# Nanobody mutations at a modelled interface with TPPP3

The target is tubulin polymerization-promoting protein family member 3 (TPPP3) from jawed vertebrates, and the sequence used may represent a single domain. The site is a largely helical surface, rich in charged residues, together with the N-terminus and a nearby loop.

Target sequence: MAENSDITSLEDSFRKFAIYGDTKATGQEMTGKNWSKLCKDCKVNDGKAITGTDVDIVFSKVKAKSARVITYEEFTKALEELSAKRFKGKSKEEAYEAICKLVAGKEPVSAGITV

Starting nanobody (VHH): EVQLVESGGGLVQPGRSLTLSCAASGFSVLTRPTGWYRQAPGKQRELVAAIFLTRTSYADSVKGRFTISRDNAKNSIYLQMNSLRPEDTALYYCAAYSYDYRGLYYWGQGTQVTVSS

The predicted pose of the binder on its target:
């Protein structure tokens, strides 16, 4: 395949948010809490086109039936679904690329510096 | 579960055209890099064409003759092969990038293309 540097940056962001606040997490799966935090910190949830309700609904839609977490593949499906609403008027490709740019290279916002 | 099913291979004369199809399930062809590889007898498998979002790429040997495309509604990718040459004879595989196992691909079973008079 062609080089996918945007994909690598998105995967790294997924892992950083997936492990946030949990020293035992492996980064392979993301909780609904950390998914919501990702959407807020990355401005996917902008409080206008996409709300916290939209974020919660899509998580429930893409996760496995009995799971409480999402995989990276399910995370990309969630971003695809939100992208159409977040970036109305763009093609599917442009909307997904735009939402990926919001998330790629980001990391969780922390409470602050410890002393 | 990820599945890739190729079709459209066959025997054709040099200079003719074929269209290969790959139907995907278990993932979206929009959000996952996908493409075509080929393997001739005694040769290593080589990339032919790839597509991701708005970007495409081609092996030098097929540029200008082959075109990859995607139909998001049918969750499928295609390879239009024009001006076929005997050196295009190979088993053609549909492939998709595996997010779960970085750098690995899911593969179809392949469809044979034979270009000979």
């Amino acid at each position: 395949m062609a080089e996918n540097s945007d994909i690598t940056s998105l995967e790294d962001s997924f892992r950083k948010f997936a492990i946030y606040g949990d020293t035992k997490a492996t980064g392979q799966e993301m909780t609904g809490k950390n998914w919501s935090k990702l959407c807020k910190d990355c401005k996917v949830n902008d409080g206008k086109a996409i709300t916290g309700t939209d974020v919660d609904i899509v998580f429930s839609k893409v996760k496995a039936k009995s799971a409480r977490v999402i995989t990276y593949e399910e995370f990309t499906k969630a971003l695809e679904e939100l992208s159409a609403k977040r970036f109305k008027g763009k093609s599917k490709e442009e909307a997904y690329e735009a939402i990926c740019k919001l998330v790629a290279g980001k990391e969780p916002v922390s409470a602050g510096i410890t002393v | 579960e990820v599945q890739l099913v190729e079709s459209g291979g066959g025997l054709v004369q040099p200079g003719r055209s074929l269209t290969l199809s790959c139907a995907a399930s278990g993932f979206s062809v929009l959000t996952r890099p996908t493409g075509w590889y080929r393997q001739a007898p005694g040769k290593q498998r080589e990339l032919v064409a790839a597509i991701f979002l708005t970007r495409t790429s081609y092996a030098d040997s097929v540029k200008g003759r082959f075109t990859i495309s995607r139909d998001n509604a049918k969750n499928s990718i295609y390879l239009q092969m024009n001006s076929l040459r005997p050196e295009d004879t190979a088993l053609y595989y549909c492939a998709a990038y595996s997010y779960d196992y970085r750098g690995l691909y899911y593969w179809g079973q392949g469809t044979q293309v034979t270009v000979s008079s």

All structures and binding outcomes here are computer predictions rather than measurements, with designs ranked by a model's score for the interface. Numbering is sequential along each chain and follows no antibody scheme. Each design adds one binder mutation to the reference, meaning the best design so far, and is compared with it.

## Thr31→Arg

With Thr31→Arg in CDR1, the design ranks higher than the starting nanobody and becomes the reference. Threonine rests against target Glu80 and Tyr96. Arginine keeps that packing, extends it to target Thr76 and Lys77, hydrogen-bonds to Thr76 and forms salt bridges with Glu73 and Glu80. Its long, cationic side chain appears well suited to spanning these glutamates, which lie along the same face of a helix. Binder Thr54 also gains a hydrogen bond to target Glu97.

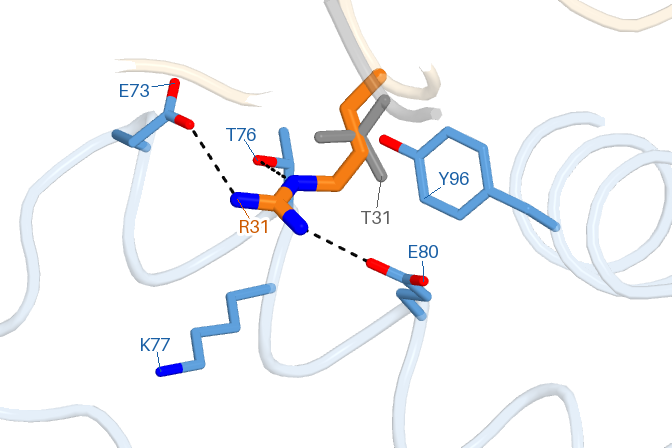
Thr31→Arg, with the old side chain in gray, the new one in orange and target Glu73, Thr76, Lys77, Glu80 and Tyr96 in blue. Throughout, dashed lines are the polar contacts of just the one model drawn; a bond that most other predictions lack is treated as absent in the text.

## Asp100→Ser

Asp100→Ser in CDR3 leaves predicted binding about the same and is not kept. The aspartate only grazes target Arg15, and serine finds no lasting partner, so the negative charge probably contributes little. The hydrogen bond from binder Thr54 to target Glu97 disappears without evident cost.

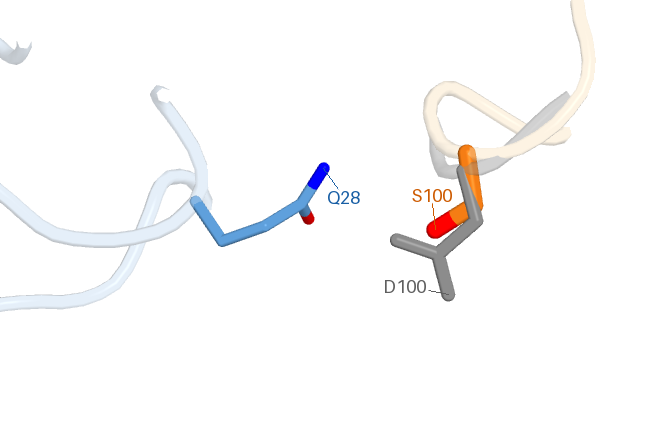
Asp100→Ser, shown with target Gln28.

## Tyr105→Ile

The CDR3 mutation Tyr105→Ile ranks level with the reference, which stays in place. Tyrosine lies against target Met1, whereas isoleucine makes no persistent contact. Elsewhere in the loop, binder Tyr101 gains packing against target Arg15, and binder Arg102 loses both its salt bridge to target Asp12 and its proximity to the like-charged Arg15. These changes may offset one another.

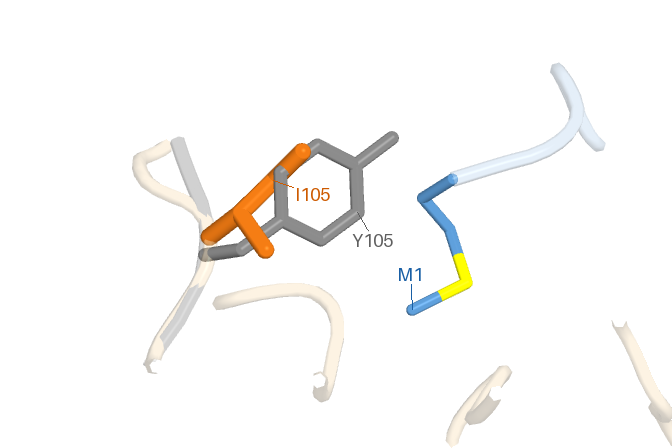
Tyr105→Ile, shown with target Met1.

## Phe27→Ser

Phe27→Ser in CDR1 makes no appreciable difference to the ranking, and Phe27 is retained. Serine turns a glancing contact with target Glu73 into a hydrogen bond, while binder Thr54 loses its bond to target Glu97. The exchange seems to bring no net gain.

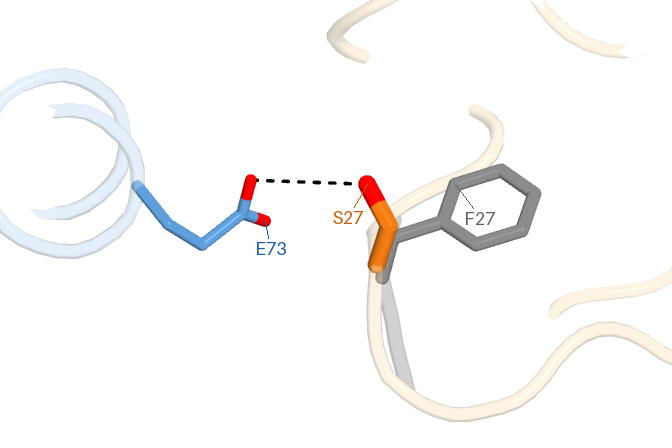
Phe27→Ser and target Glu73.

## Arg31→Pro

Arg31→Pro in CDR1 is predicted to destabilize the complex severely, so arginine stays. The model cannot place this nanobody reliably, which leaves its contacts unknown. Proline cannot reproduce the salt bridges to target Glu73 and Glu80 or donate a hydrogen bond to target Thr76, and its ring may also distort the loop.

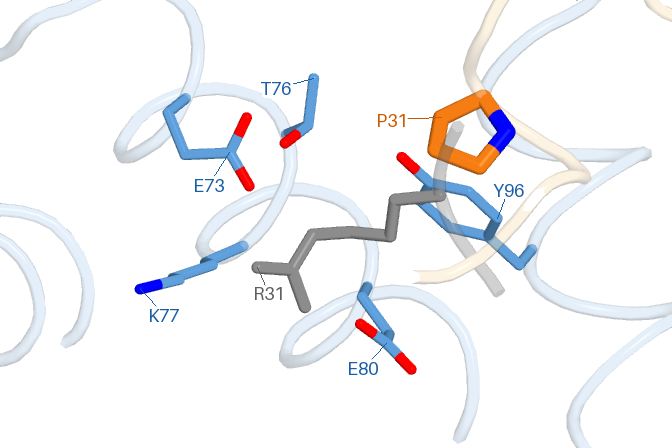
Arg31→Pro with target Glu73, Thr76, Lys77, Glu80 and Tyr96.

## Ser28→Phe

The design carrying Ser28→Phe in CDR1 ranks far lower and is discarded. Serine makes only marginal contact with target Glu73, and the mutant has no dependable bound arrangement, so contacts do not explain the loss. A bulky hydrophobic ring may be hard to accommodate beside this acidic residue.

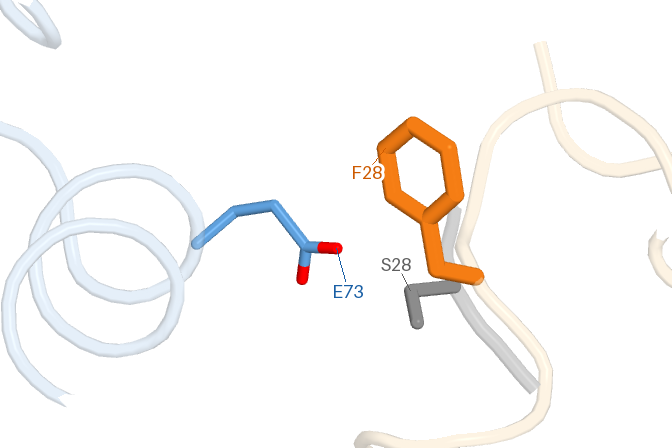
Ser28→Phe and target Glu73.

## Arg102→His

After Arg102→His in CDR3, predicted binding is essentially unchanged, and the reference stands. Arginine packs against target Thr8 and forms salt bridges with Glu11 and Asp12, but it also sits near the positive charge of target Arg15. Histidine merely brushes Glu11. Relief of that repulsion may balance the lost attraction, or the salt bridges may be worth little to begin with.

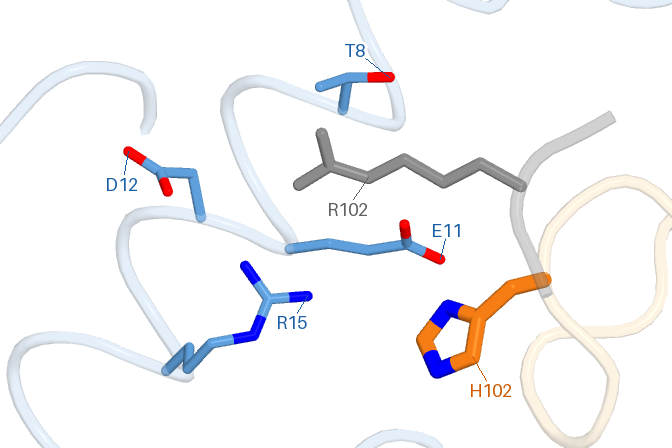
Arg102→His with target Thr8, Glu11, Asp12 and Arg15.

## Leu53→His

Predicted binding is much weaker with Leu53→His in CDR2, and the mutation is dropped. Leucine lies against target Tyr96 and Glu97, whereas the histidine design cannot be positioned with confidence. A flat, polar imidazole is plausibly a poor substitute for an aliphatic group against this part of the helix.

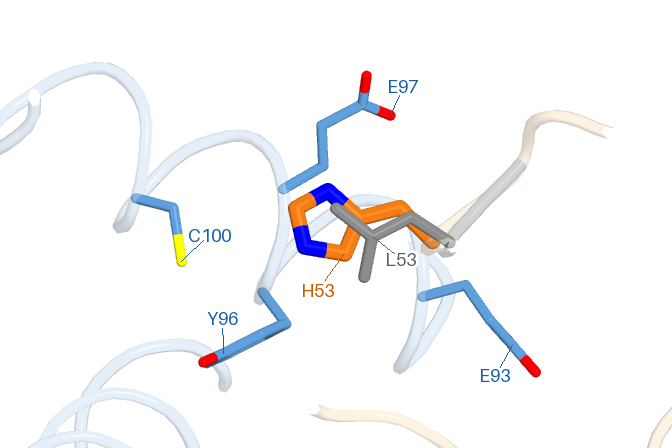
Leu53→His with target Glu93, Tyr96, Glu97 and Cys100.

## Tyr97→Val

Tyr97→Val in CDR3 is neither superior nor inferior by the score and is not adopted. In the current reference, the tyrosine packs against target Glu11 and hydrogen-bonds to it. Valine gives up these interactions and touches target Met1 instead. Since a small nonpolar residue does about as well, the aromatic ring and its hydroxyl appear replaceable.

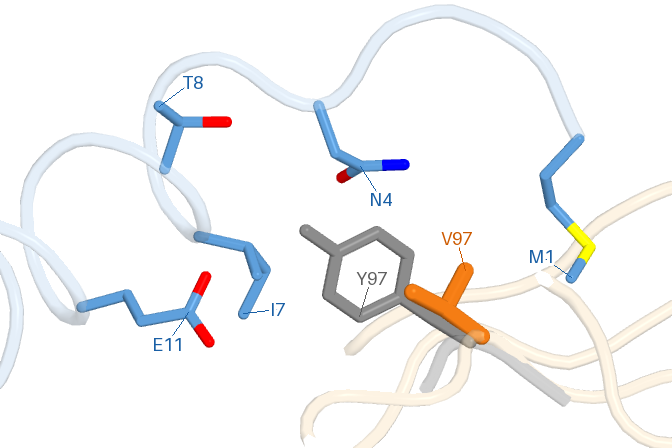
Tyr97→Val with target Met1, Asn4, Ile7, Thr8 and Glu11.

## Arg31→Leu

The modelled interface deteriorates with Arg31→Leu in CDR1, and the reference keeps arginine. Leucine preserves the packing against target Thr76, Lys77, Glu80 and Tyr96, but loses the salt bridges to Glu73 and Glu80 and the hydrogen bond to Thr76. This suggests that arginine's polar interactions add something beyond covering the surface.

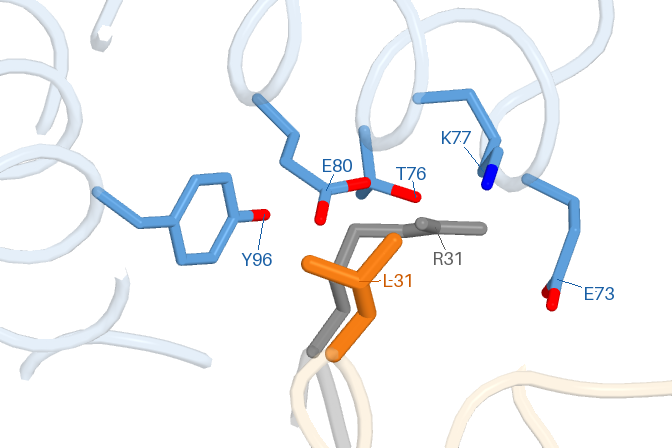
Arg31→Leu with target Glu73, Thr76, Lys77, Glu80 and Tyr96.

## Arg31→Lys

Arg31→Lys, at the same CDR1 position, ranks far lower and is set aside. No reliable binding geometry emerges even though the positive charge is conserved. Lysine is shorter and lacks the broad guanidinium group that may let arginine engage target Glu73, Thr76 and Glu80 together. Charge alone therefore seems insufficient, although the contacts do not explain why lysine fares worse than leucine.

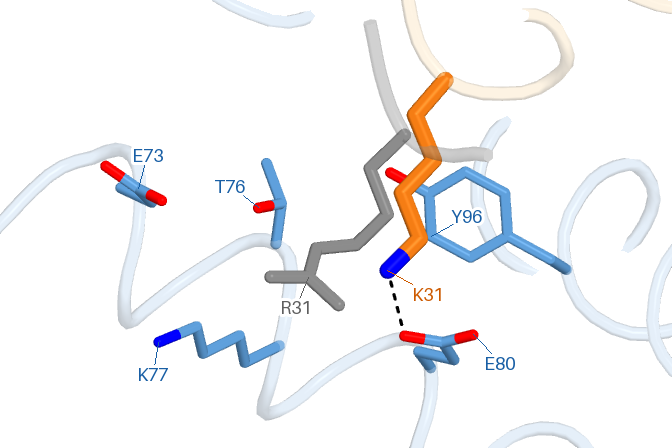
Arg31→Lys with target Glu73, Thr76, Lys77, Glu80 and Tyr96.

## Leu53→Ile

With Leu53→Ile in CDR2, the design ranks about the same, so leucine remains. Isoleucine maintains the packing against target Tyr96 and Glu97 and also reaches target Glu93, which binder Leu30 no longer lies against. Taken with the histidine result, this points to a position that prefers an aliphatic side chain but tolerates different branching.

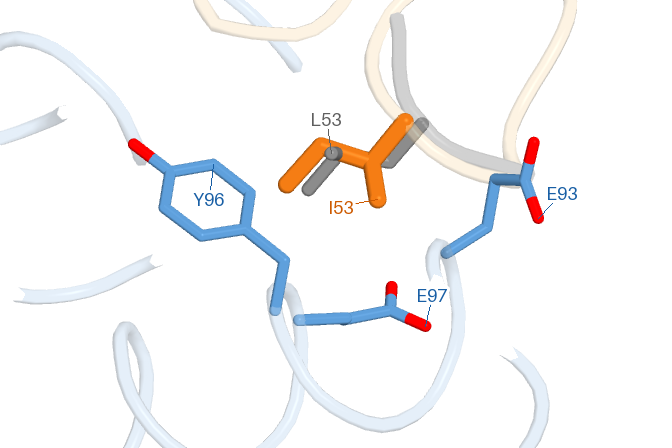
Leu53→Ile with target Glu93, Tyr96 and Glu97.

## Phe52→Tyr

Phe52→Tyr in CDR2 is superior by the score and joins Arg31 in the new reference. Phenylalanine packs against target Ile7, while tyrosine, with its added hydroxyl, only skims target Glu3 and Ile7. Binder Tyr99 gains packing against target Arg15, and binder Thr54 loses its hydrogen bond to target Glu97. A more polar ring may suit the target's N-terminal segment, but the contacts offer no clear explanation.

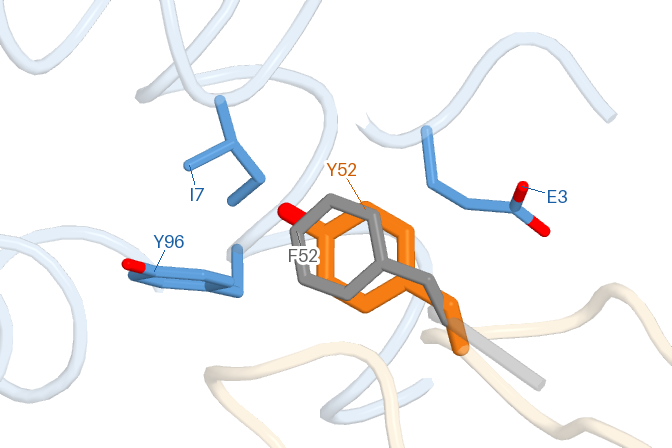
Phe52→Tyr with target Glu3, Ile7 and Tyr96.

## Arg31→Pro

Applied to the reference containing Tyr52, Arg31→Pro again makes predicted binding much weaker and is rejected. This time the complex can be modelled. Proline touches target Thr76 and Tyr96, but the salt bridges to Glu73 and Glu80, the hydrogen bond to Thr76 and the packing against Lys77 are gone. Binder Tyr99 and Arg102 also lose their packing against target Arg15. The result supports the inference that arginine anchors CDR1.

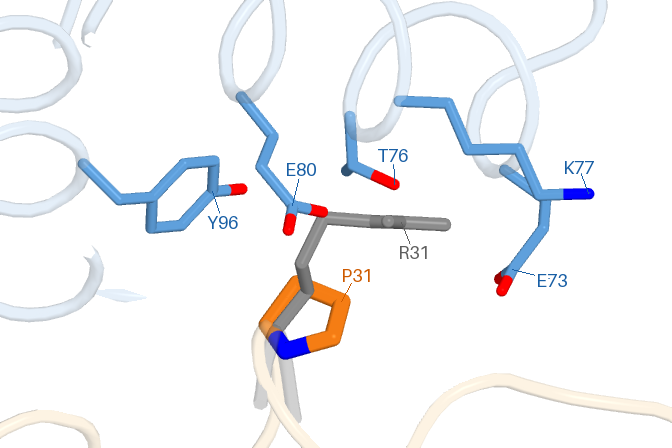
Arg31→Pro, shown with target Glu73, Thr76, Lys77, Glu80 and Tyr96.

## Tyr97→Arg

Tyr97→Arg in CDR3 is predicted to stabilize the complex greatly, and this design becomes the reference. Before the mutation, the tyrosine rests against target Ile7, without its earlier hydrogen bond to Glu11. Arginine retains the Ile7 contact and adds both packing and a salt bridge with Glu11. It probably suits this mixed surface because it has a hydrocarbon stem and a charged tip, a combination that neither tyrosine nor valine offers.

Other contacts shift and may contribute. Binder Tyr99 gains packing against target Phe14 and a hydrogen bond to the backbone of target Gly27, while binder Arg102 is no longer close to the like charge of target Arg15. Binder Arg31 regains packing against target Glu80 as binder Leu30 loses it, and binder Thr54 no longer rests on target Glu93.

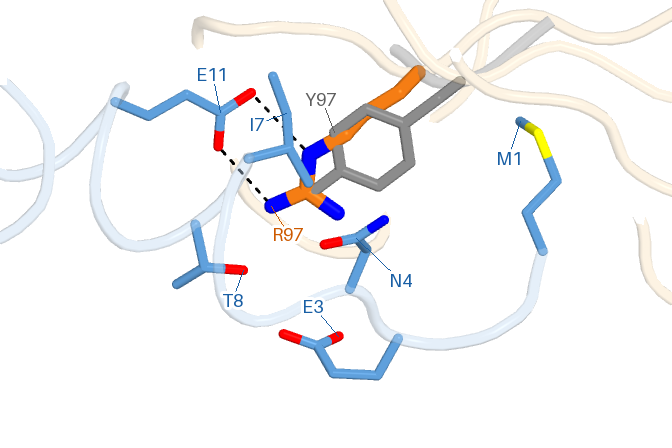
Tyr97→Arg with target Met1, Glu3, Asn4, Ile7, Thr8 and Glu11.

## Ala96→Asp

With Ala96→Asp in CDR3, the modelled interface deteriorates sharply, so alanine is kept. Alanine scarcely reaches target Met1, and aspartate has no stable target contact. Around it, binder Tyr37 loses packing against target Met1 and binder Arg97 loses packing against target Ile7 and Glu11, although binder Tyr99 gains a hydrogen bond to target Arg15. The damage is probably indirect, with the larger, charged side chain disturbing its neighbours.

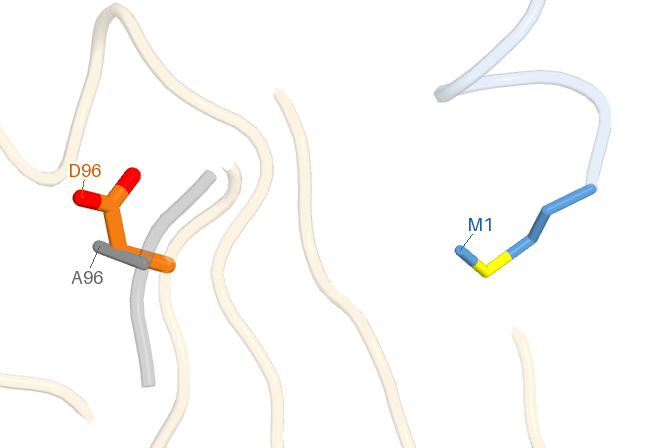
Ala96→Asp and target Met1.

## Tyr105→Arg

Tyr105→Arg in CDR3 has little effect on predicted binding and is not carried forward. Tyrosine lies against target Met1 and hydrogen-bonds to its backbone, whereas arginine engages nothing consistently. As with isoleucine, the loss is tolerated, perhaps because other binder residues also surround Met1.

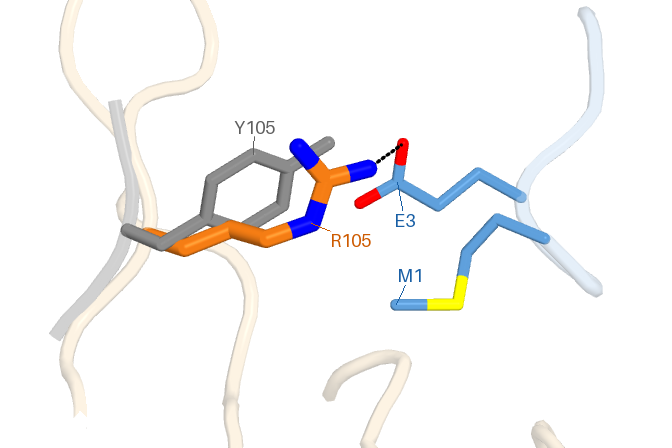
Tyr105→Arg with target Met1 and Glu3.

## Ser57→Thr

The Ser57→Thr design, altered in CDR2, ranks alongside the reference and does not replace it. Serine has a faint contact with target Ala2 that threonine does not sustain. Binder Thr54 recovers its hydrogen bond to target Glu97, which again appears to have little bearing on the ranking.

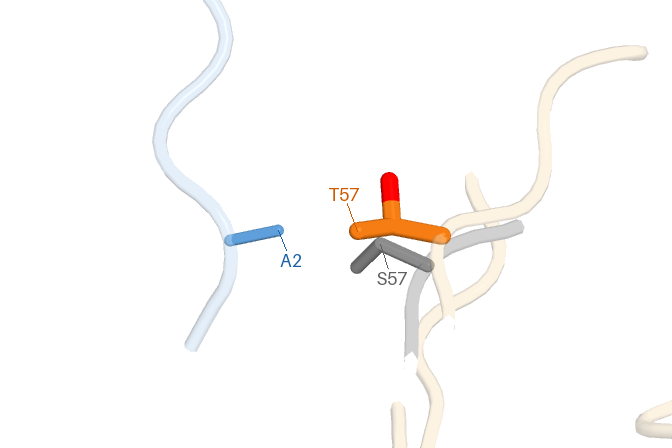
Ser57→Thr and target Ala2.

## The resulting design

The best design combines Thr31→Arg, Phe52→Tyr and Tyr97→Arg. It ranks far higher than the starting nanobody, and its interface is predicted with confidence.

Final sequence: EVQLVESGGGLVQPGRSLTLSCAASGFSVLRRPTGWYRQAPGKQRELVAAIYLTRTSYADSVKGRFTISRDNAKNSIYLQMNSLRPEDTALYYCAARSYDYRGLYYWGQGTQVTVSS

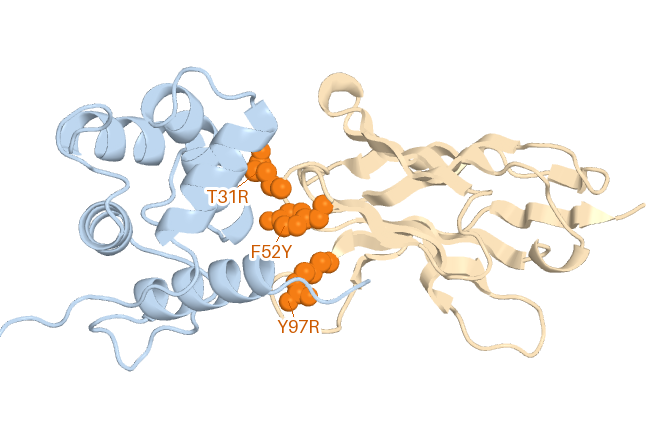
The whole final complex, with the target in pale blue, the binder in pale orange and the side chains that differ from the start as orange spheres.

## What the predictions favor

The predictions favor arginines placed where they can both pack against the target's helices and pair with its glutamates. Binder Arg31 spans target Glu73 and Glu80, and binder Arg97 covers target Ile7 while pairing with Glu11. Binder Arg32, Arg55 and Arg70 also meet acidic residues, though no mutation tests them. Positive charge is not rewarded everywhere, as adding arginine at binder position 105 or removing it at 102 changes little.

In CDR2, the model prefers leucine or isoleucine at position 53, against target Tyr96, and tyrosine over phenylalanine at 52, which in the final complex rests against target Asn4 and Ile7. Further packing, also untested, comes from binder Pro33, Tyr37, Leu47 and Ala50 around target Met1, and from binder Tyr99 against target Glu11, Phe14, Gln28 and Tyr72.

On the binder, the predictions argue against proline, lysine or leucine in place of Arg31, and against histidine at 53. They also favor keeping the small Ser28 and Ala96, where phenylalanine and aspartate, respectively, are strongly penalized even though the original side chains make little contact with the target.